Biochemist: The target is a bacterial SRPBCC family protein: MSGGREMAHGEVSEVIPASAAEVFELLHDYGRRLSWDTLLSAAYLDDGFTEAGKGVTSVCVGRRSLGSLALRTVYVSFDPPKVAAVKLIDSPPFFGEWAASIRHTDLSPGESRVTYTFQFTVRPGWLRWALEPIMAVVFHWETRKRLRALRNHFAARRAGAPPP

The starting design is a 67-residue minibinder: QNVQDIDFFNLSPEDFQAFLRWDKESAASGELSPLEIQHQIARDMFKNDPEMSAVLEAFFARAFAAQ

How does it sit?

Structural biologist: Its second and third helices lie against the target's helical stretch from Trp129 to Lys145, with a hydrophobic centre and salt bridges at the edges. All structures and outcomes here are computed, not measured.

Biochemist: Does leucine in place of Val55 make it a better binder?

Structural biologist: No, a worse one, by prediction. Val55, in helix 3, rests on the target's Trp141, and the mutant has no reliable pose. The longer side chain may fit poorly there.

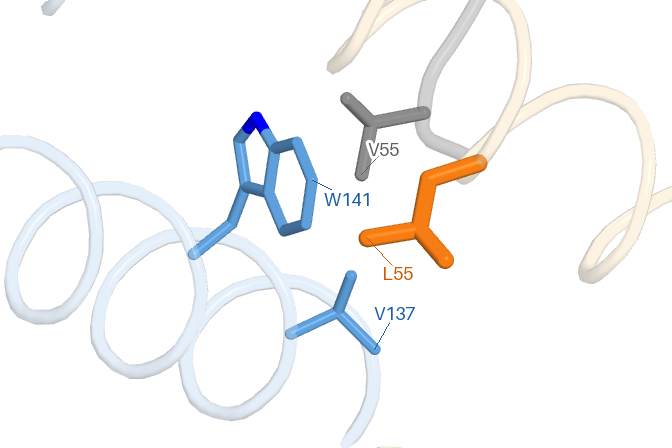
Leucine (orange) in place of Val55 (gray), beside target Val137 and Trp141 (blue). Here and below, any dashes link polar atoms that lie close in one sampled model; the text goes by what most predictions agree on, which may be fewer bonds.

Biochemist: With valine in place of Phe19, phenylalanine in place of Gln38 and tyrosine in place of Glu51, does it hold on as well?

Structural biologist: No, it is predicted to hold less well, with no settled placement. Originally, Phe19 grazes target Trp129, Gln38 hydrogen-bonds to that residue's backbone, and Glu51 engages target Trp141 and Lys145. No single edit can be blamed.

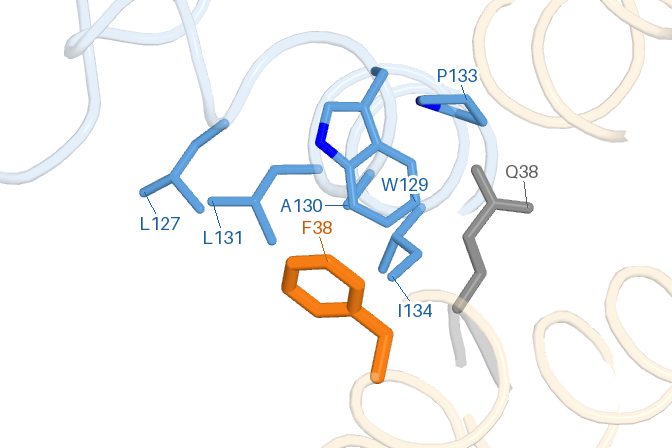
Phenylalanine in place of Gln38, overlaid on the earlier pose near target Trp129 and Ala130.

Biochemist: What's the outcome of tyrosine in place of Gln38 alone?

Structural biologist: A predicted reduction in binding. Glutamine, in helix 2, nestles against target Trp129 and Ala130, while the mutant finds no dependable pose. The ring probably cannot reproduce the amide's bond to the backbone.

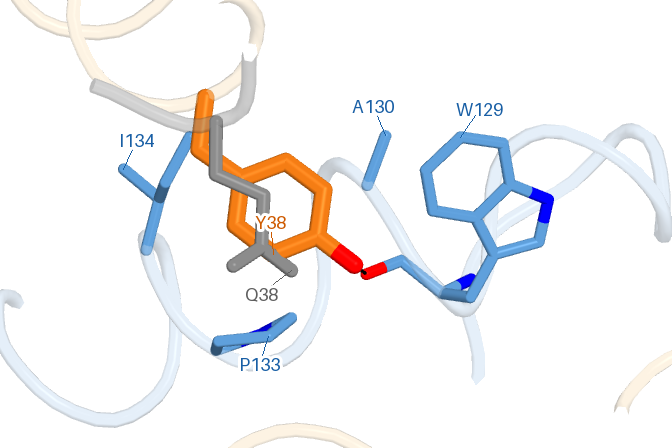
Tyrosine in place of Gln38, near target Trp129, Ala130 and Pro133.

Biochemist: Does leucine in place of Gln38 help?

Structural biologist: No, modelled binding is worse and the pose uncertain. Leucine is near glutamine's size but nonpolar, which suggests the hydrogen bond matters.

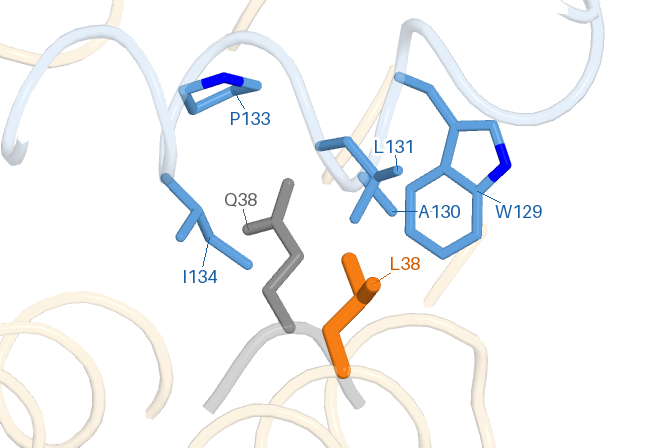
Leucine in place of Gln38, overlaid on the earlier pose near target Trp129 and Ala130.

Biochemist: Does it hold on as well with tryptophan in place of Gln38?

Structural biologist: No, less well in the prediction, again without a clear pose. Tryptophan can donate a hydrogen bond, but presumably not with glutamine's geometry. The start remains the best design so far.

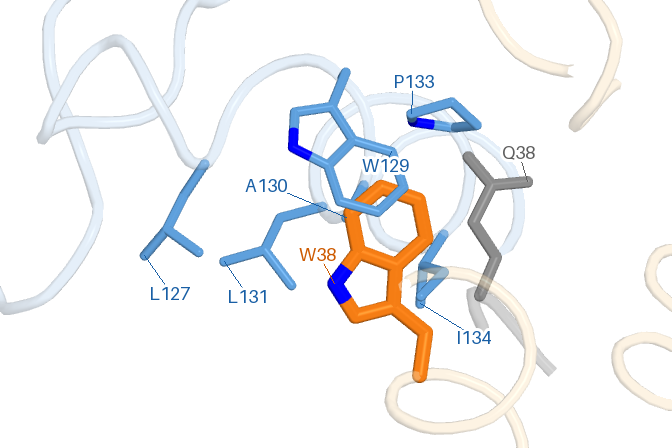
Tryptophan in place of Gln38, overlaid on the earlier pose near target Trp129 and Ile134.

Biochemist: What comes of tyrosine in place of Phe16, glutamine in place of Ser26 and tyrosine in place of Phe59?

Structural biologist: A predicted improvement, and all three carry forward. Phe16, in helix 1, had no stable contact, whereas tyrosine touches and hydrogen-bonds to target Trp126. Position 26 still lacks a steady partner, and 59 stays on target Val137. The pose shifts too, bringing binder Phe19 onto target Leu127, so no one edit takes the credit.

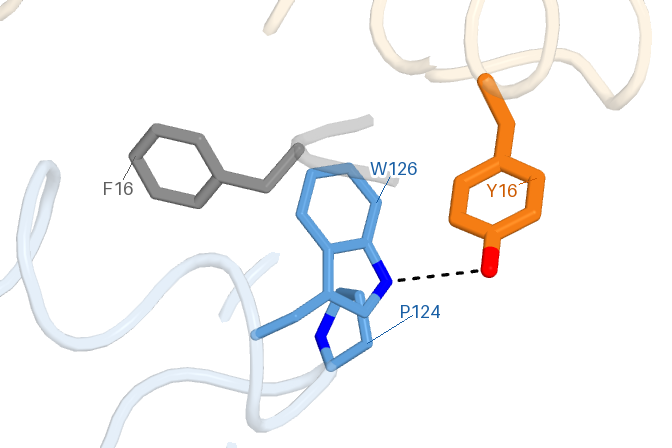
Tyrosine in place of Phe16 near target Pro124 and Trp126, with the old binder overlaid on the new pose.

Biochemist: Does glutamate in place of Phe9 make that a better binder?

Structural biologist: Yes, by prediction, and it is kept. This loop residue trades packing on target Leu66 and Gly67 for a salt bridge with Arg64 and contact with Ser65. An acid seems to suit that basic loop. Helix 1 also gains contacts, though binder Gln38 loses some.

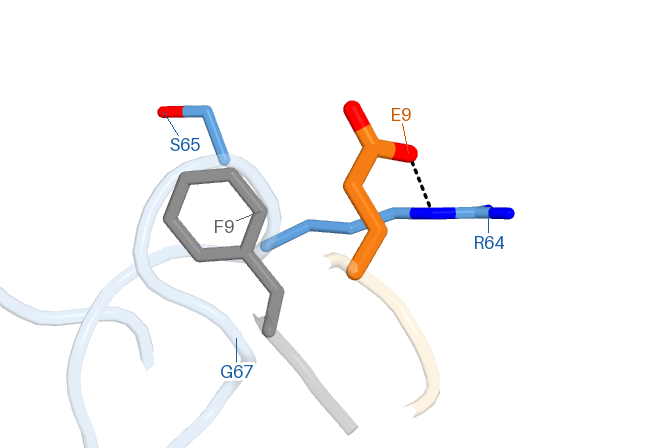
Glutamate in place of Phe9 near target Arg64 and Ser65, with the old binder overlaid on the new pose.

Biochemist: Does it hold on as well with aspartate in place of Glu51?

Structural biologist: No, predicted binding is far weaker. Glutamate, in helix 3, hydrogen-bonds to target Trp141 and forms a salt bridge with Lys145. Aspartate keeps the charge but neither contact, probably because it is too short.

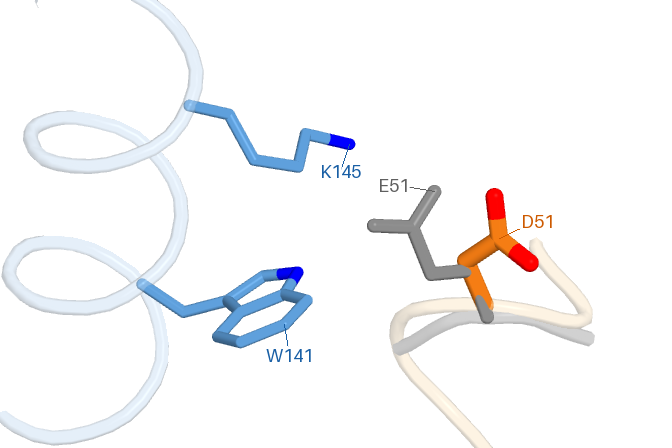
Aspartate in place of Glu51, near target Trp141 and Lys145.

Biochemist: What's the outcome of leucine in place of Glu9?

Structural biologist: A computed reduction. The salt bridge to target Arg64 goes, and leucine only brushes Gly67, Pro93 and Phe94. Some helix 1 packing is lost too.

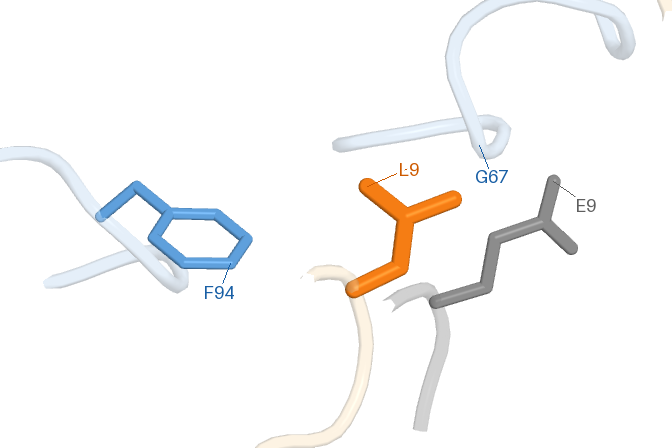
Leucine in place of Glu9 near target Gly67 and Phe94, with the old binder overlaid on the new pose.

Biochemist: Does glycine in place of Tyr16 improve the binder?

Structural biologist: No, it is predicted to be much worse. In the best design so far, Tyr16 lies against target Pro93 and Phe94. Glycine loses that packing and may loosen the helix. The binder's Glu9 salt bridge also disappears.

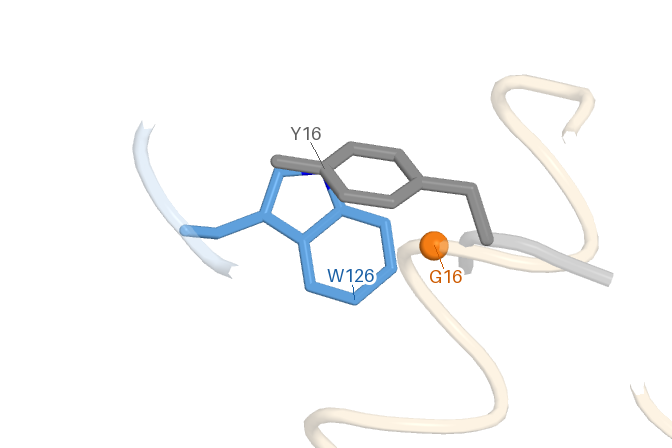
Glycine in place of Tyr16 near target Trp126, with the old binder overlaid on the new pose.

Biochemist: Is the grip as good with tryptophan in place of Leu20?

Structural biologist: No, the modelled grip is far weaker. Leucine, in helix 1, touches target Pro124 and Trp126, and tryptophan keeps only Trp126. Binder Ile41 and Phe46 also lose contacts, so the bulk may disturb the wider fit.

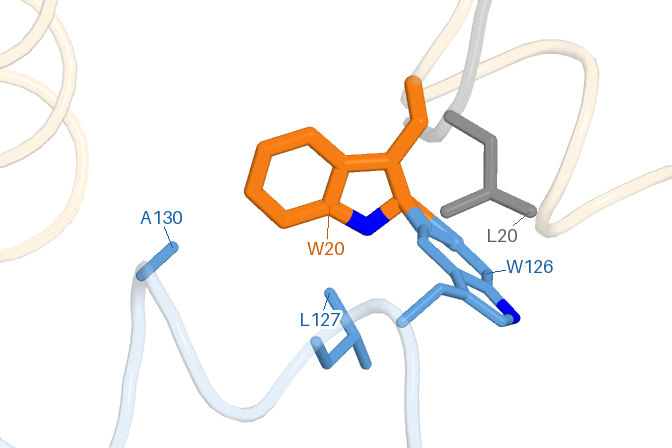
Tryptophan in place of Leu20 near target Trp126 and Leu127, with the old binder overlaid on the new pose.

Biochemist: What does tyrosine in place of Glu9 do?

Structural biologist: It reduces predicted binding. Tyrosine merely skims target Leu66, Gly67 and Pro93. Like phenylalanine and leucine, it has no charge to offer target Arg64, which probably explains glutamate's advantage.

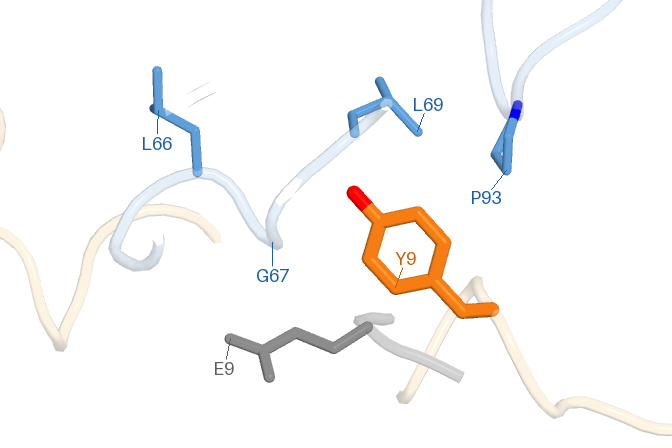
Tyrosine in place of Glu9 near target Leu66, Gly67 and Pro93, with the old binder overlaid on the new pose.

Biochemist: Does methionine in place of Leu56 make a better binder?

Structural biologist: No, a far worse one, as computed. Both side chains reach from helix 3 to target Ile134 and Val137, and little else changes, so the contacts don't explain the drop.

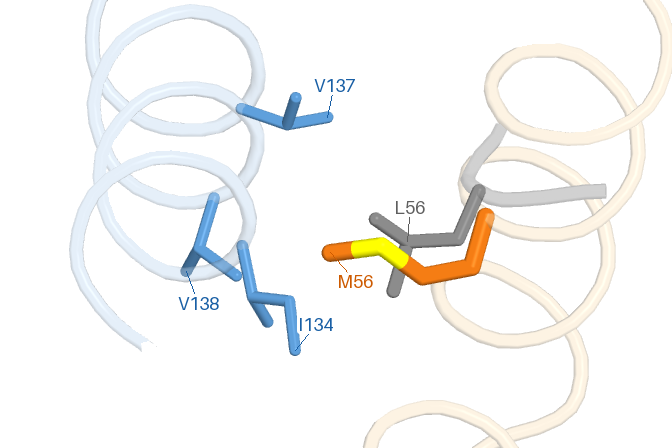
Methionine in place of Leu56, near target Ile134, Val137 and Val138.

Biochemist: Does it hold on as well with valine in place of Asp23?

Structural biologist: Yes, and far better in the prediction. Aspartate, in helix 1, put a charge against target Trp126 and Leu127. Valine keeps both contacts and adds Trp129, though binder Leu20 leaves target Pro124. A nonpolar side chain probably suits this greasy patch by avoiding the cost of burying a charge. This becomes the best design so far.

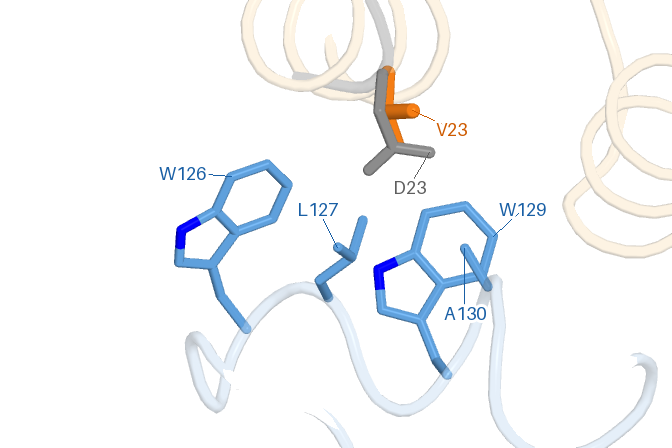
Valine in place of Asp23, near target Trp126, Leu127 and Trp129.

Biochemist: What's the outcome of tryptophan in place of Ala42?

Structural biologist: A predicted reduction. Alanine, in helix 2, touches target Ile134. Tryptophan adds Leu131, Met135 and a hydrogen bond to Ala130's backbone, but binder Ile41 loses packing and Glu51 its hydrogen bond. The ring seems to displace more useful contacts.

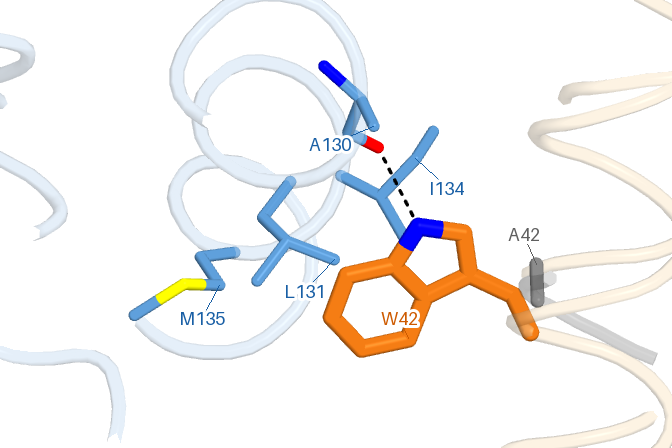
Tryptophan in place of Ala42, near target Ala130, Leu131, Ile134 and Met135.

Biochemist: Do aspartate in place of Phe19, arginine in place of Leu20 and arginine in place of Lys24 help?

Structural biologist: No, expected binding is much worse. Both arginines keep contact with target Trp126, but aspartate loses the ring's packing against target Phe94, Leu127 and Leu131. That is a plausible cause, though it isn't isolated.

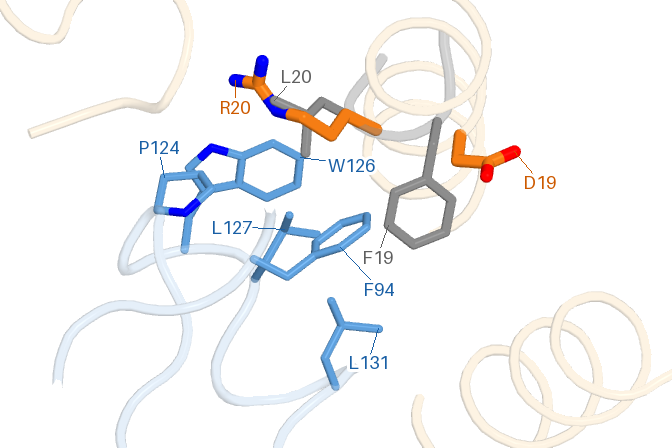
Arginine in place of Leu20 and aspartate in place of Phe19, near target Phe94, Trp126 and Leu127.

Biochemist: With asparagine in place of Glu9, glycine in place of Leu20 and tyrosine in place of Val55, does it hold as well?

Structural biologist: No, this mutant is modelled to hold less well. Asparagine touches target Gly67 instead of pairing with Arg64, and glycine hardly reaches Trp126. Tyrosine spans target Val137 and Trp141, while binder Glu51 loses its hydrogen bond. Any of these could contribute.

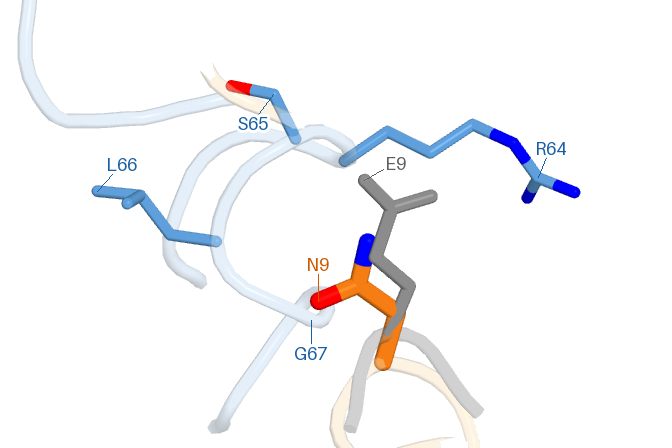
Asparagine in place of Glu9, near target Arg64 and Gly67.

Biochemist: What comes of alanine in place of Tyr59?

Structural biologist: No meaningful shift in predicted binding. Alanine still touches target Val137, so the ring appears dispensable. The best design so far keeps its tyrosine.

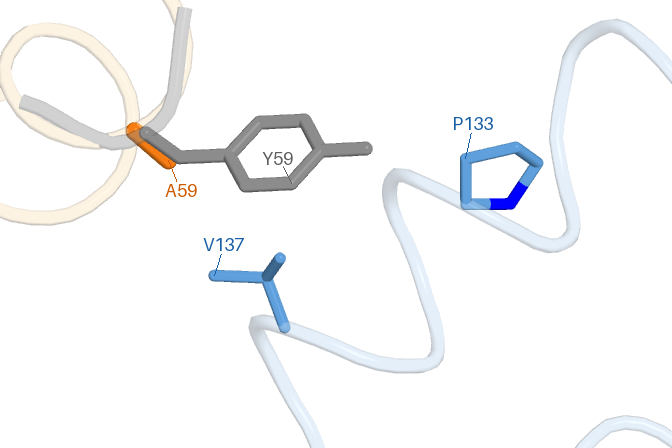
Alanine in place of Tyr59, near target Pro133 and Val137.

Biochemist: Do tyrosine in place of Gln38, tyrosine in place of Glu51 and valine in place of Leu56 make a better binder?

Structural biologist: No, a far worse one is predicted, in a different pose. Position 38 loses its bond to target Trp129, 51 moves from target Trp141 and Lys145 to His140 and Arg144, and 56 loses target Ile134. Their effects can't be separated here.

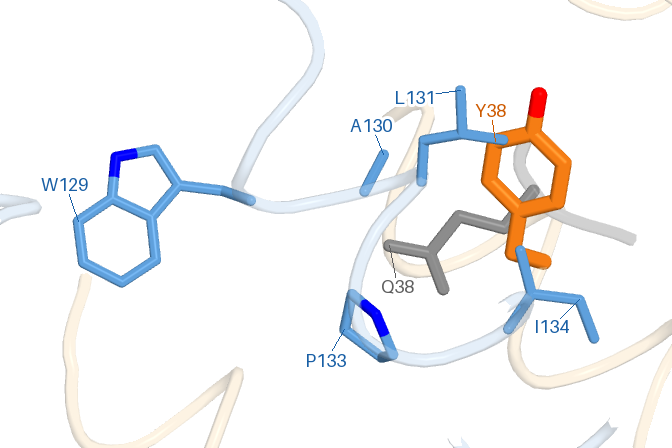
Tyrosine in place of Gln38, near target Ala130, Leu131 and Ile134.

Biochemist: Which design is best overall?

Structural biologist: The one carrying Glu9, Tyr16, Val23, Gln26 and Tyr59, predicted to bind far better than the start: QNVQDIDFENLSPEDYQAFLRWVKEQAASGELSPLEIQHQIARDMFKNDPEMSAVLEAYFARAFAAQ

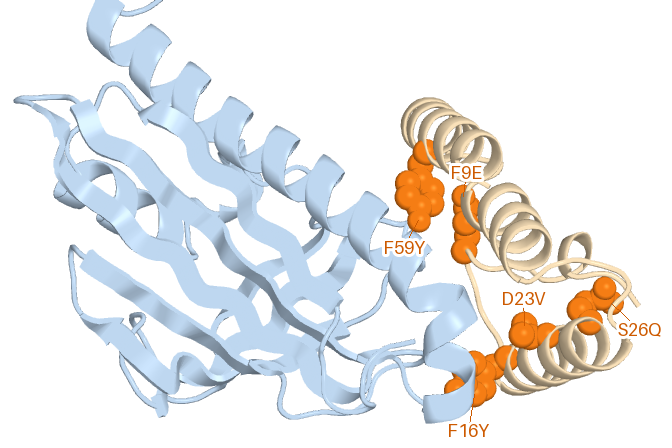
The final complex, with the target pale blue, the binder pale orange and side chains that differ from the start as orange spheres.

Biochemist: So what does this target want from a binder?

Structural biologist: The predictions favor a hydrophobic face on helix 1, with aromatic rings at 16 and 19 by target Phe94, and leucine at 20 and valine at 23 against target Trp126 and Leu127. They favor a close fit along target Ile134 to Trp141, from binder Ala42, Val55 and Leu56, while 59 tolerates a small residue.

They also favor polar anchors with the right reach: glutamate at 9 for target Arg64, glutamine at 38 for the backbone of target Trp129, and glutamate at 51 for target Trp141 and Lys145. They argue against shortening Glu51, putting hydrophobic residues at 9 or 38, aspartate at 23, glycine at 16, tryptophan at 20 or 42, and even modest swaps such as leucine at 55 or methionine at 56.